The target is a Rieske domain-containing protein from Bacillaceae.

Target sequence: MSEMKKLGNIKDLIEGELFTYFVDNSSIAVTKIGESVFAIENLCSHAKCNLDEGLIEEETVVCPCHGAVFDLHTGDPLNPPATKPIKIFQVSISGEELYIKL

Starting nanobody, numbered sequentially along the chain: QVQLQESGGGLVQAGGSLRLTCALSERISDFKKLGWFRQPPGKEREFVASLLVLIDYSHYTDSVKGRFTISRDNAENTLYLQMNSLKTEDTAVYYCAAVGRGYYSGGNQYSYWGQGTQVTVSS

Backbone model:
Amino acid sequence: MSEMKKLGNIKDLIEGELFTYFVDNSSIAVTKIGESVFAIENLCSHAKCNLDEGLIEEETVVCPCHGAVFDLHTGDPLNPPATKPIKIFQVSISGEELYIKL
Amino acid sequence: QVQLQESGGGLVQAGGSLRLTCALSERISDFKKLGWFRQPPGKEREFVASLLVLIDYSHYTDSVKGRFTISRDNAENTLYLQMNSLKTEDTAVYYCAAVGRGYYSGGNQYSYWGQGTQVTVSS
């Protein structure tokens, strides 16, 4: 069983905005959309761009550099130029506390 | 030393307009995001608008969409909030805030805050 790491409090998240956490040498972007919390690796698989500086549209993230779009549920690229998925991470909520499984 | 200072608050009649200004002590390009928050009387501070600095994209809470506009002037290191069609429920202390480019773990990533400016909308 992978260990859970504490991220922070769900009250610190803003609907549809990405916030970046550094956990175990990983840069992880986290957002809240409705009742769902999504966590993805912050680095775009197409280019050396930080996804947390890009746009959340519905349940996707748009990379700021070349407009690659990734599905927040699966990490899959939804359009060129990206051809490789990004990592996604499981997030659990206990009360108001957020935990991540790396 | 990052400092943010709001100005431009005041008393305005419902339906009126007001423009808030936030002077930053650093260049706008030193930040990932800039934002406006507000604290209505007796309520917790709430999100109003944000600007993604790199792509110059704005995000708004639903209650202000179409009425408020966030913008910036890079040369003057200044963030603005243009507030049109003001309603009494817009009455609050307004804060500008910023997200730096450094790493952050836990908590709210908006780590730089102004002191606030009062906006009061009368009927």
């Amino acid at each position: 069983m992978s260990e859970m790491k504490k991220l922070g409090n769900i009250k610190d998240l803003i609907e549809g905005e990405l916030f970046t956490y550094f956990v175990d040498n990983s840069s992880i972007a986290v957002t809240k959309i409705g009742e769902s919390v999504f966590a993805i690796e912050n680095l775009c698989s197409h280019a050396k761009c930080n996804l947390d500086e890009g746009l959340i549209e519905e349940e996707t993230v748009v990379c700021p550099c070349h407009g690659a779009v990734f599905d927040l549920h699966t990490g899959d690229p939804l359009n060129p130029p990206a051809t490789k998925p990004i990592k996604i991470f499981q997030v659990s909520i206990s009360g108001e506390e957020l935990y991540i499984k790396l | 030393q990052v400092q943010l200072q709001e100005s431009g608050g005041g008393l305005v009649q419902a339906g009126g307009s007001l423009r808030l200004t936030c002077a930053l002590s650093e260049r706008i390009s030193d930040f990932k995001k800039l934002g406006w928050f507000r604290q209505p009387p007796g309520k917790e501070r709430e999100f109003v608008a944000s600007l993604l600095v790199l792509i110059d994209y704005s995000h708004y809470t639903d209650s202000v969409k179409g009425r408020f506009t966030i913008s910036r002037d890079n040369a003057e290191n200044t963030l603005y909030l243009q507030m049109n069609s003001l309603k009494t429920e817009d009455t609050a202390v307004y804060y500008c805030a910023a997200v730096g480019r450094g790493y952050y773990s836990g908590g709210n990533q908006y780590s730089y805050w102004g002191q606030g400016t009062q906006v009061t909308v009368s009927s």

Every structure described here, and every gain, loss or lack of change in binding, is computed rather than measured.

## Design 1: L54M and Q109N

Substituting L54M in the binder's CDR2 and Q109N in its CDR3 leaves predicted affinity about the same. Met54 rests against target Glu53 and Pro64, as leucine does. The shorter Asn109 still touches target Phe19 but loses glutamine's hydrogen bond to the Thr20 backbone, and a backbone bond between binder Gly106 and target Leu7 also disappears. Neither bond seems essential. The starting nanobody remains the parent sequence, on which the next design is built.

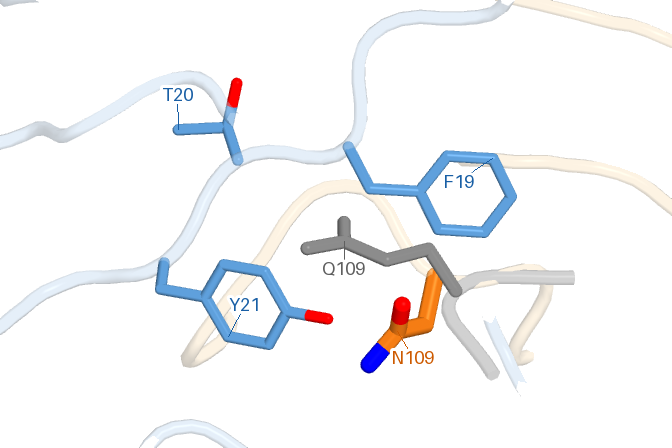
Q109N near target Phe19, Thr20 and Tyr21, with the old side chain in gray, the new one in orange and target residues in blue. These views use one predicted model apiece and draw its polar contacts as dashes; the discussion ignores those that don't recur across predictions.

## Design 2: K32N and Y104L

Together, K32N in CDR1 and Y104L in CDR3 are predicted to diminish binding sharply. In the parent sequence, Lys32 lies against target Asp52 and Glu53, forming a salt bridge with the former, while Tyr104 pairs backbone to backbone with target Phe22. The variant cannot be placed reliably on the target. Removing a positive charge beside two acids is a plausible cause, though Y104L may contribute. Neither substitution is kept.

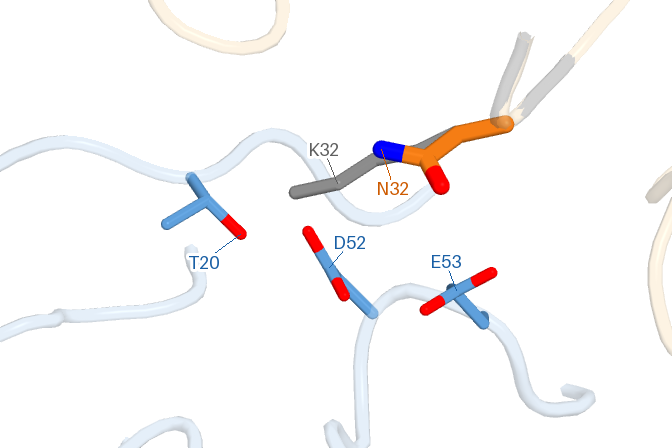
K32N overlaid on the parent's pose, beside target Thr20, Asp52 and Glu53.

## Design 3: Y103S and Q109Y

Predicted affinity decreases with the CDR3 pair Y103S and Q109Y. Binder Tyr103 leans on target Phe22, whereas the small serine finds no lasting partner. Tyr109 touches target Asp12 and Phe19 and hydrogen-bonds to Tyr21, but the bonds to the target backbone at Thr20 and Leu7 are gone. The lost aromatic contact at 103 may outweigh anything gained at 109, and the parent sequence stands.

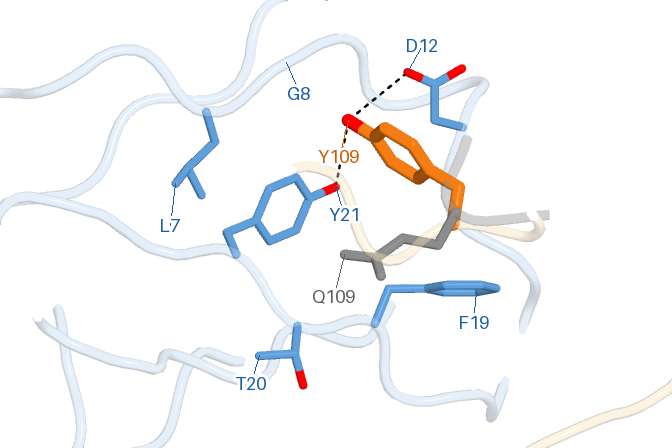
Q109Y among target Asp12, Phe19, Thr20 and Tyr21.

## Design 4: I55M and Y57R

With I55M and Y57R in CDR2, the nanobody is predicted to bind more tightly. The longer, unbranched Met55 keeps isoleucine's contacts with target Gly54, Leu55 and Pro64 and also reaches Val62. Arg57 lies along target Leu55, as tyrosine does, and adds a salt bridge to target Glu57. Binder Leu52 now meets target Leu55 too, while Gly106 loses its backbone bond to target Leu7.

Fuller coverage of a hydrophobic patch and a new charge pair could each explain the gain. Both substitutions enter the parent sequence.

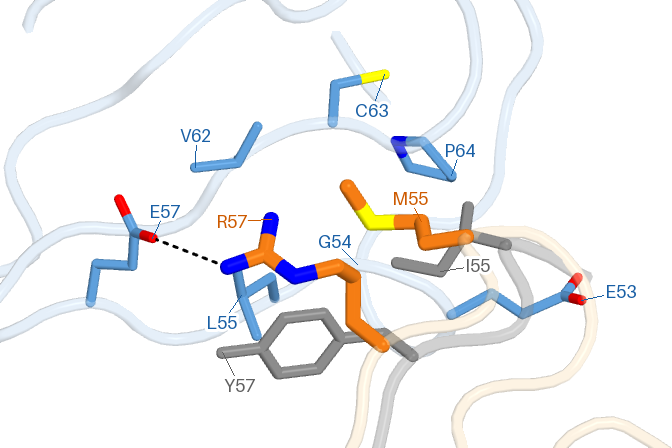
I55M and Y57R with target Gly54, Leu55, Glu57, Val62 and Pro64.

## Design 5: L52E and L54M

The calculation strongly disfavors L52E combined with L54M. These two CDR2 leucines normally cover target Leu55 (from position 52) and Glu53 and Pro64 (from position 54), and the variant yields no trustworthy complex. Since L54M is tolerated in design 1, suspicion falls on L52E, which would put a negative charge against a hydrophobic side chain on an already acidic surface. The pair is dropped.

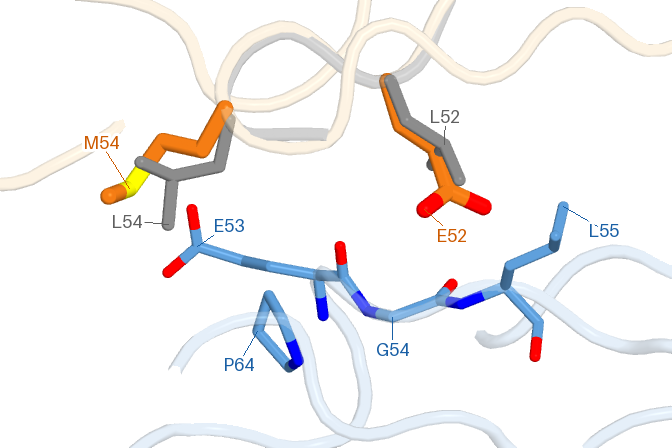
L52E and L54M superimposed on the parent's pose, near target Glu53, Leu55 and Pro64.

## Design 6: Q109L and Y110R

Predicted affinity falls steeply when CDR3 carries Q109L and Y110R. The parent's Gln109 touches target Phe19 and Thr20 and bonds to the Thr20 backbone. Its Tyr110 sits against target Ile14 and Phe19 and hydrogen-bonds to Glu17. Leucine has no polar group for the first job and arginine no ring for the second, but without a dependable model of the complex, either could be responsible. The parent sequence is unchanged.

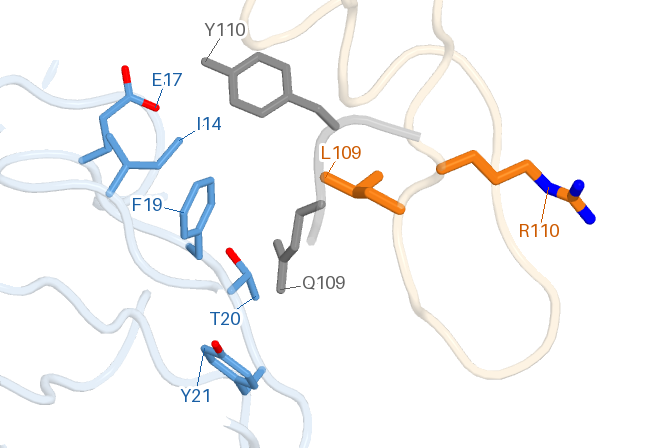
Q109L and Y110R placed on the parent's pose, with target Ile14, Glu17, Phe19 and Thr20.

## Design 7: K33R and Q109F

K33R in CDR1 and Q109F in CDR3 are together predicted to boost binding. Arg33 preserves lysine's salt bridge to target Glu17 and its hydrogen bond to the Leu18 backbone. With its broader charged head, it also presses against Glu17 and bonds to the backbone of target Asp52. Phe109 gives up the bond to target Thr20 and settles against Asp12, Phe19 and Tyr21, where two aromatic neighbors should suit a ring. The credit cannot be divided, and both substitutions are carried forward.

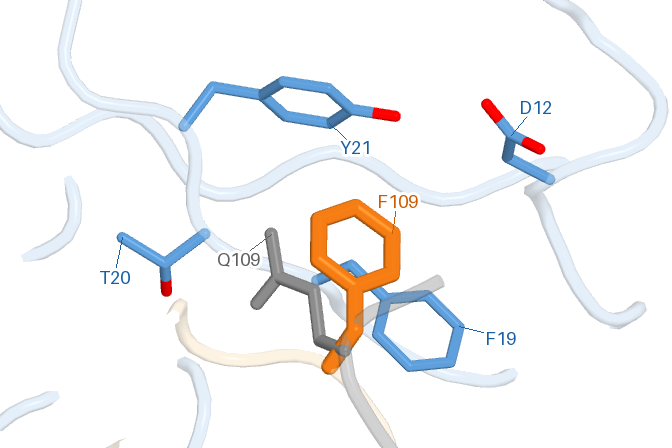
Q109F beside target Asp12, Phe19, Thr20 and Tyr21.

## Design 8: L52Y

On its own, L52Y in CDR2 is predicted to diminish binding greatly. Tyrosine retains the contact with target Leu55 and adds Gly54. Elsewhere, binder Leu54 gains a contact with target Glu53, and binder His59 and Asn108 gain hydrogen bonds to target Glu17 and the Thr20 backbone, respectively. Binder Met55, however, loses touch with target Val62. The ring may crowd the loop out of its preferred fit, but the contacts do not readily explain so large a drop. Leu52 stays.

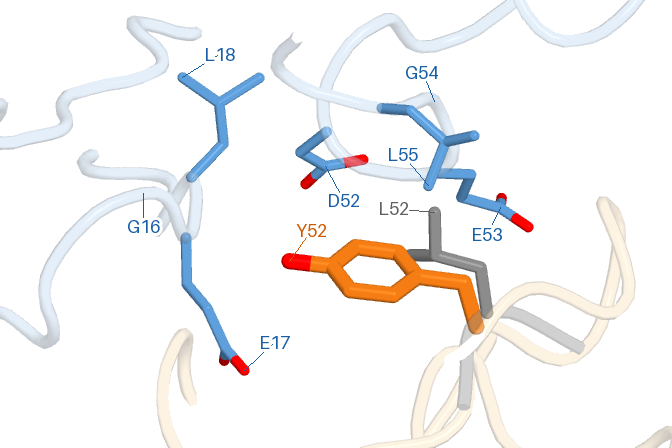
L52Y with target Glu17, Leu18, Gly54 and Leu55.

## Design 9: M55Y

The M55Y variant is predicted to bind far more weakly. In the parent's CDR2, Met55 fits among target Gly54, Leu55, Val62 and Pro64, whereas tyrosine leaves the binding mode uncertain. This patch accepts both isoleucine and methionine, which suggests that a wide, rigid ring with a polar tip is a poor match for it. Methionine is retained.

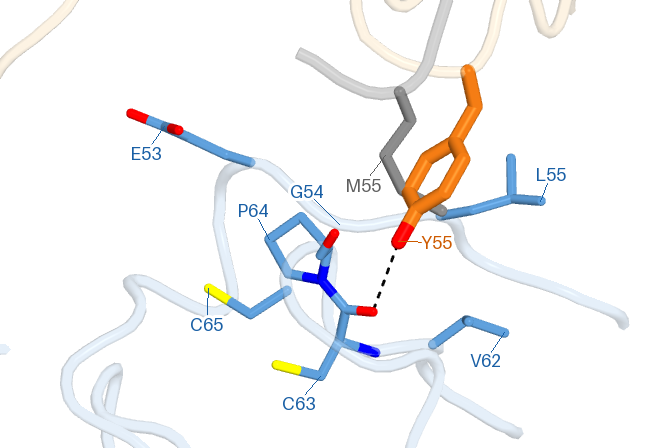
M55Y near target Gly54, Leu55, Val62 and Pro64.

## Design 10: L52W and N108M

A large decrease in predicted affinity follows L52W in CDR2 and N108M in CDR3. Trp52 spreads beyond target Leu55 to Glu17, Leu18 and Gly54, hydrogen-bonding to Glu17. Met108 trades asparagine's contact with target Phe22 for Asp52 and Thr20, including a backbone bond to the latter. Binder His59 also engages target Gly16 and Glu17.

As in design 8, though, an aromatic residue at 52 comes with binder Met55 losing target Val62. That may signal a disturbed fit for which the added contacts cannot compensate, although N108M could share the blame. Both are discarded.

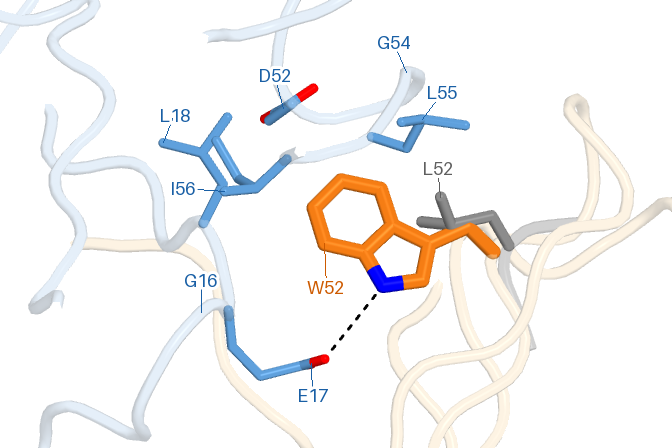
L52W among target Glu17, Leu18, Gly54 and Leu55.

## Design 11: R33Q and G107D

R33Q in CDR1 with G107D in CDR3 is heavily disfavored by the calculation, which finds no convincing bound arrangement. The parent's Arg33 ties together target Glu17 and the backbones of Leu18 and Asp52, while its Gly107 only grazes target Thr20. Glutamine cannot form the salt bridge to Glu17, and aspartate adds bulk and charge where there was no side chain. Both make the binder more negative against an acidic surface, a likely liability, and neither is adopted.

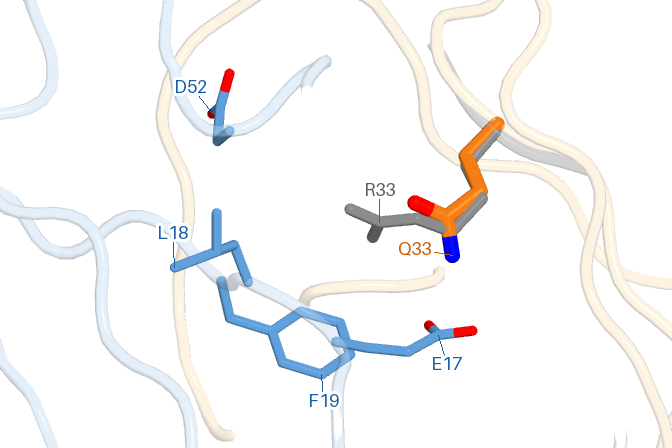
R33Q overlaid on the parent's pose, with target Glu17, Leu18, Phe19 and Asp52.

## Design 12: F109Y and Y110R

The neighboring CDR3 substitutions F109Y and Y110R are predicted to weaken binding severely. The first adds a hydroxyl to the ring that meets target Asp12, Phe19 and Tyr21. The second removes the tyrosine that touches target Ile14 and Phe19 and bonds to Glu17. No reliable complex emerges, echoing design 6, so the shared Y110R is the likelier cause. The parent sequence stays as it is.

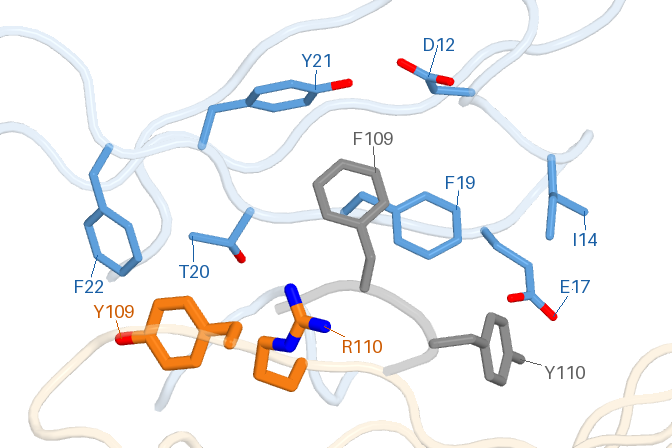
F109Y and Y110R set on the parent's pose, near target Asp12, Ile14, Glu17, Phe19 and Tyr21.

## Design 13: V99I

Predicted affinity increases with V99I, near the start of CDR3. Valine makes no consistent contact with the target, but isoleucine, larger by one carbon, reaches target Phe19. Binder His59 also gains a contact with target Gly16 and a hydrogen bond to Glu17. The extra carbon probably fills a small gap beside Phe19, which binder Phe109 and Tyr110 already touch. Ile99 joins the parent sequence.

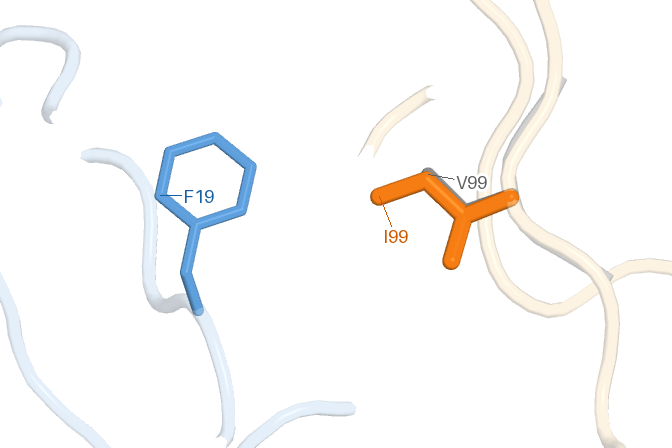
V99I next to target Phe19.

## Design 14: Y110R

Y110R alone is predicted to diminish binding drastically, and the variant has no well-defined position on the target. Binder Tyr110 combines a ring against target Phe19 with a hydrogen bond to Glu17. Arginine could in principle pair with that glutamate, but charge apparently cannot replace tyrosine's shape. This substitution may be enough to account for designs 6 and 12, which therefore say little about position 109. Tyr110 is kept.

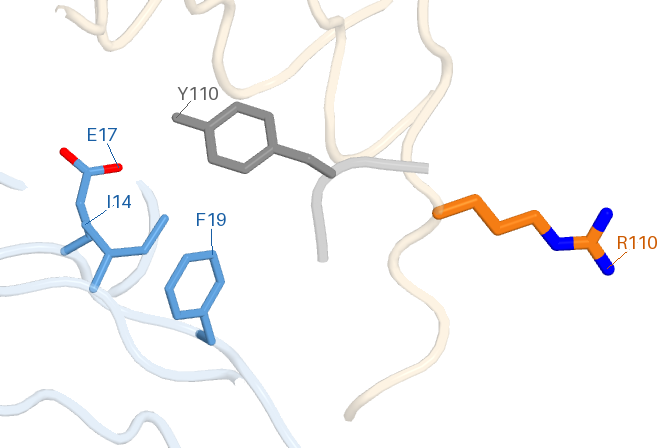
Y110R superimposed on the parent's pose, beside target Ile14, Glu17 and Phe19.

## Design 15: F109L

The calculation disfavors F109L in CDR3. In the current parent, Phe109 contacts target Phe19 and Tyr21. Leucine holds on to Phe19 and touches Asp12 but misses Tyr21, and the backbone bond between binder Asn108 and target Thr20 is lost. Hydrophobicity alone seems insufficient here: the ring may both span the two target aromatics and steady the adjacent backbone. Phenylalanine remains.

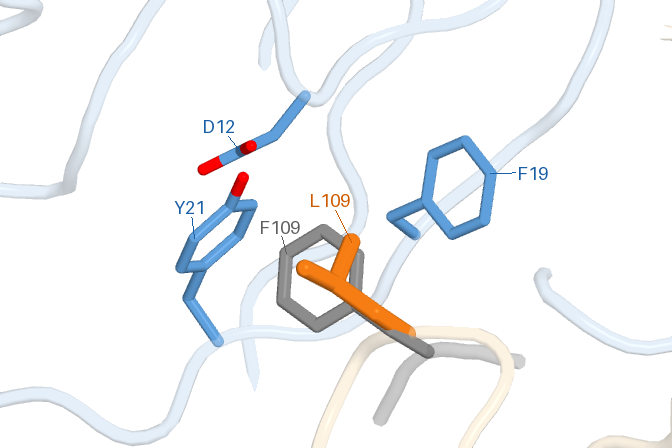
F109L with target Asp12, Phe19 and Tyr21.

## Design 16: R57Y and F109Q

Restoring two starting residues through R57Y and F109Q lowers predicted affinity. In CDR2, Tyr57 still rests on target Leu55 but has no salt bridge to Glu57. In CDR3, Gln109 touches target Phe19 without reaching Tyr21. Binder His59 and Ile99 also lose their packing against target Glu17 and Phe19, respectively. The result supports Arg57 and Phe109 as a pair without separating their contributions, and both stay.

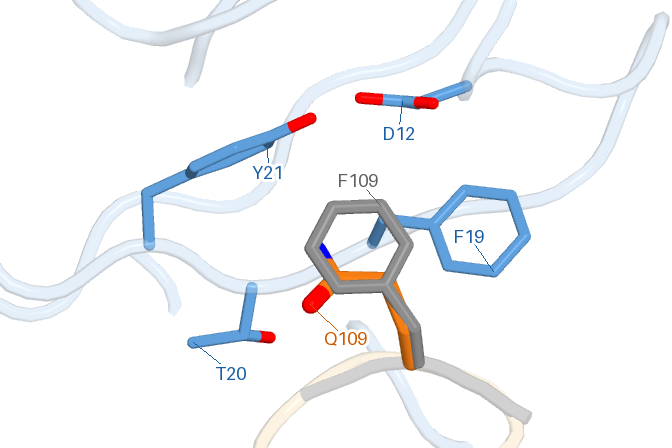
F109Q near target Asp12, Phe19, Thr20 and Tyr21.

## What the predictions favor

The best design carries K33R, I55M, Y57R, V99I and Q109F. It is predicted to bind far more tightly than the starting nanobody, with a confidently modelled interface.

Final sequence: QVQLQESGGGLVQAGGSLRLTCALSERISDFKRLGWFRQPPGKEREFVASLLVLMDRSHYTDSVKGRFTISRDNAENTLYLQMNSLKTEDTAVYYCAAIGRGYYSGGNFYSYWGQGTQVTVSS

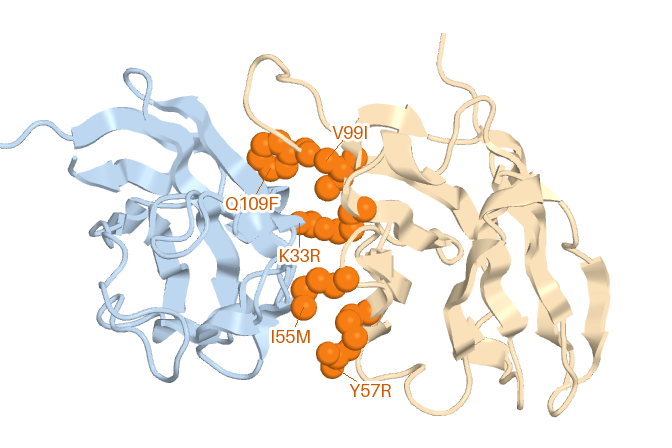
The whole final complex, with the target in pale blue, the binder in pale orange and the side chains that differ from the start as orange spheres.

Around target Phe19, the predictions favor close hydrophobic and aromatic packing from CDR3. Single substitutions support isoleucine over valine at 99, phenylalanine over leucine at 109 and, by a wide margin, tyrosine over arginine at 110. Alongside these, binder Tyr103 covers target Phe22, binder Asn108 pairs with the target backbone at Thr20, and framework Phe37 and Phe47 rest on target Ile14.

At the patch formed by target Leu55, Val62 and Pro64, the preference is for aliphatic CDR2 side chains: leucine at 52, leucine or perhaps methionine at 54, and methionine at 55. The target's acids are best met by positive charges, with binder Lys32, Arg33, Arg57 and Arg101 pairing with target Asp52, Glu17, Glu57 and Glu53, respectively, though none of these is tested alone. Target Glu17 also takes hydrogen bonds from binder Ser50, His59 and Tyr110.

The calculations argue against aromatic bulk at binder positions 52 and 55 and against losing the rings at 109 and 110. Paired substitutions also caution against acids at 52 or 107, neutral residues at 32 or 33, and a small side chain at 103. Extra contacts alone do not ensure higher predicted affinity, and the favored substitutions extend a side chain's reach while largely preserving the packing around it.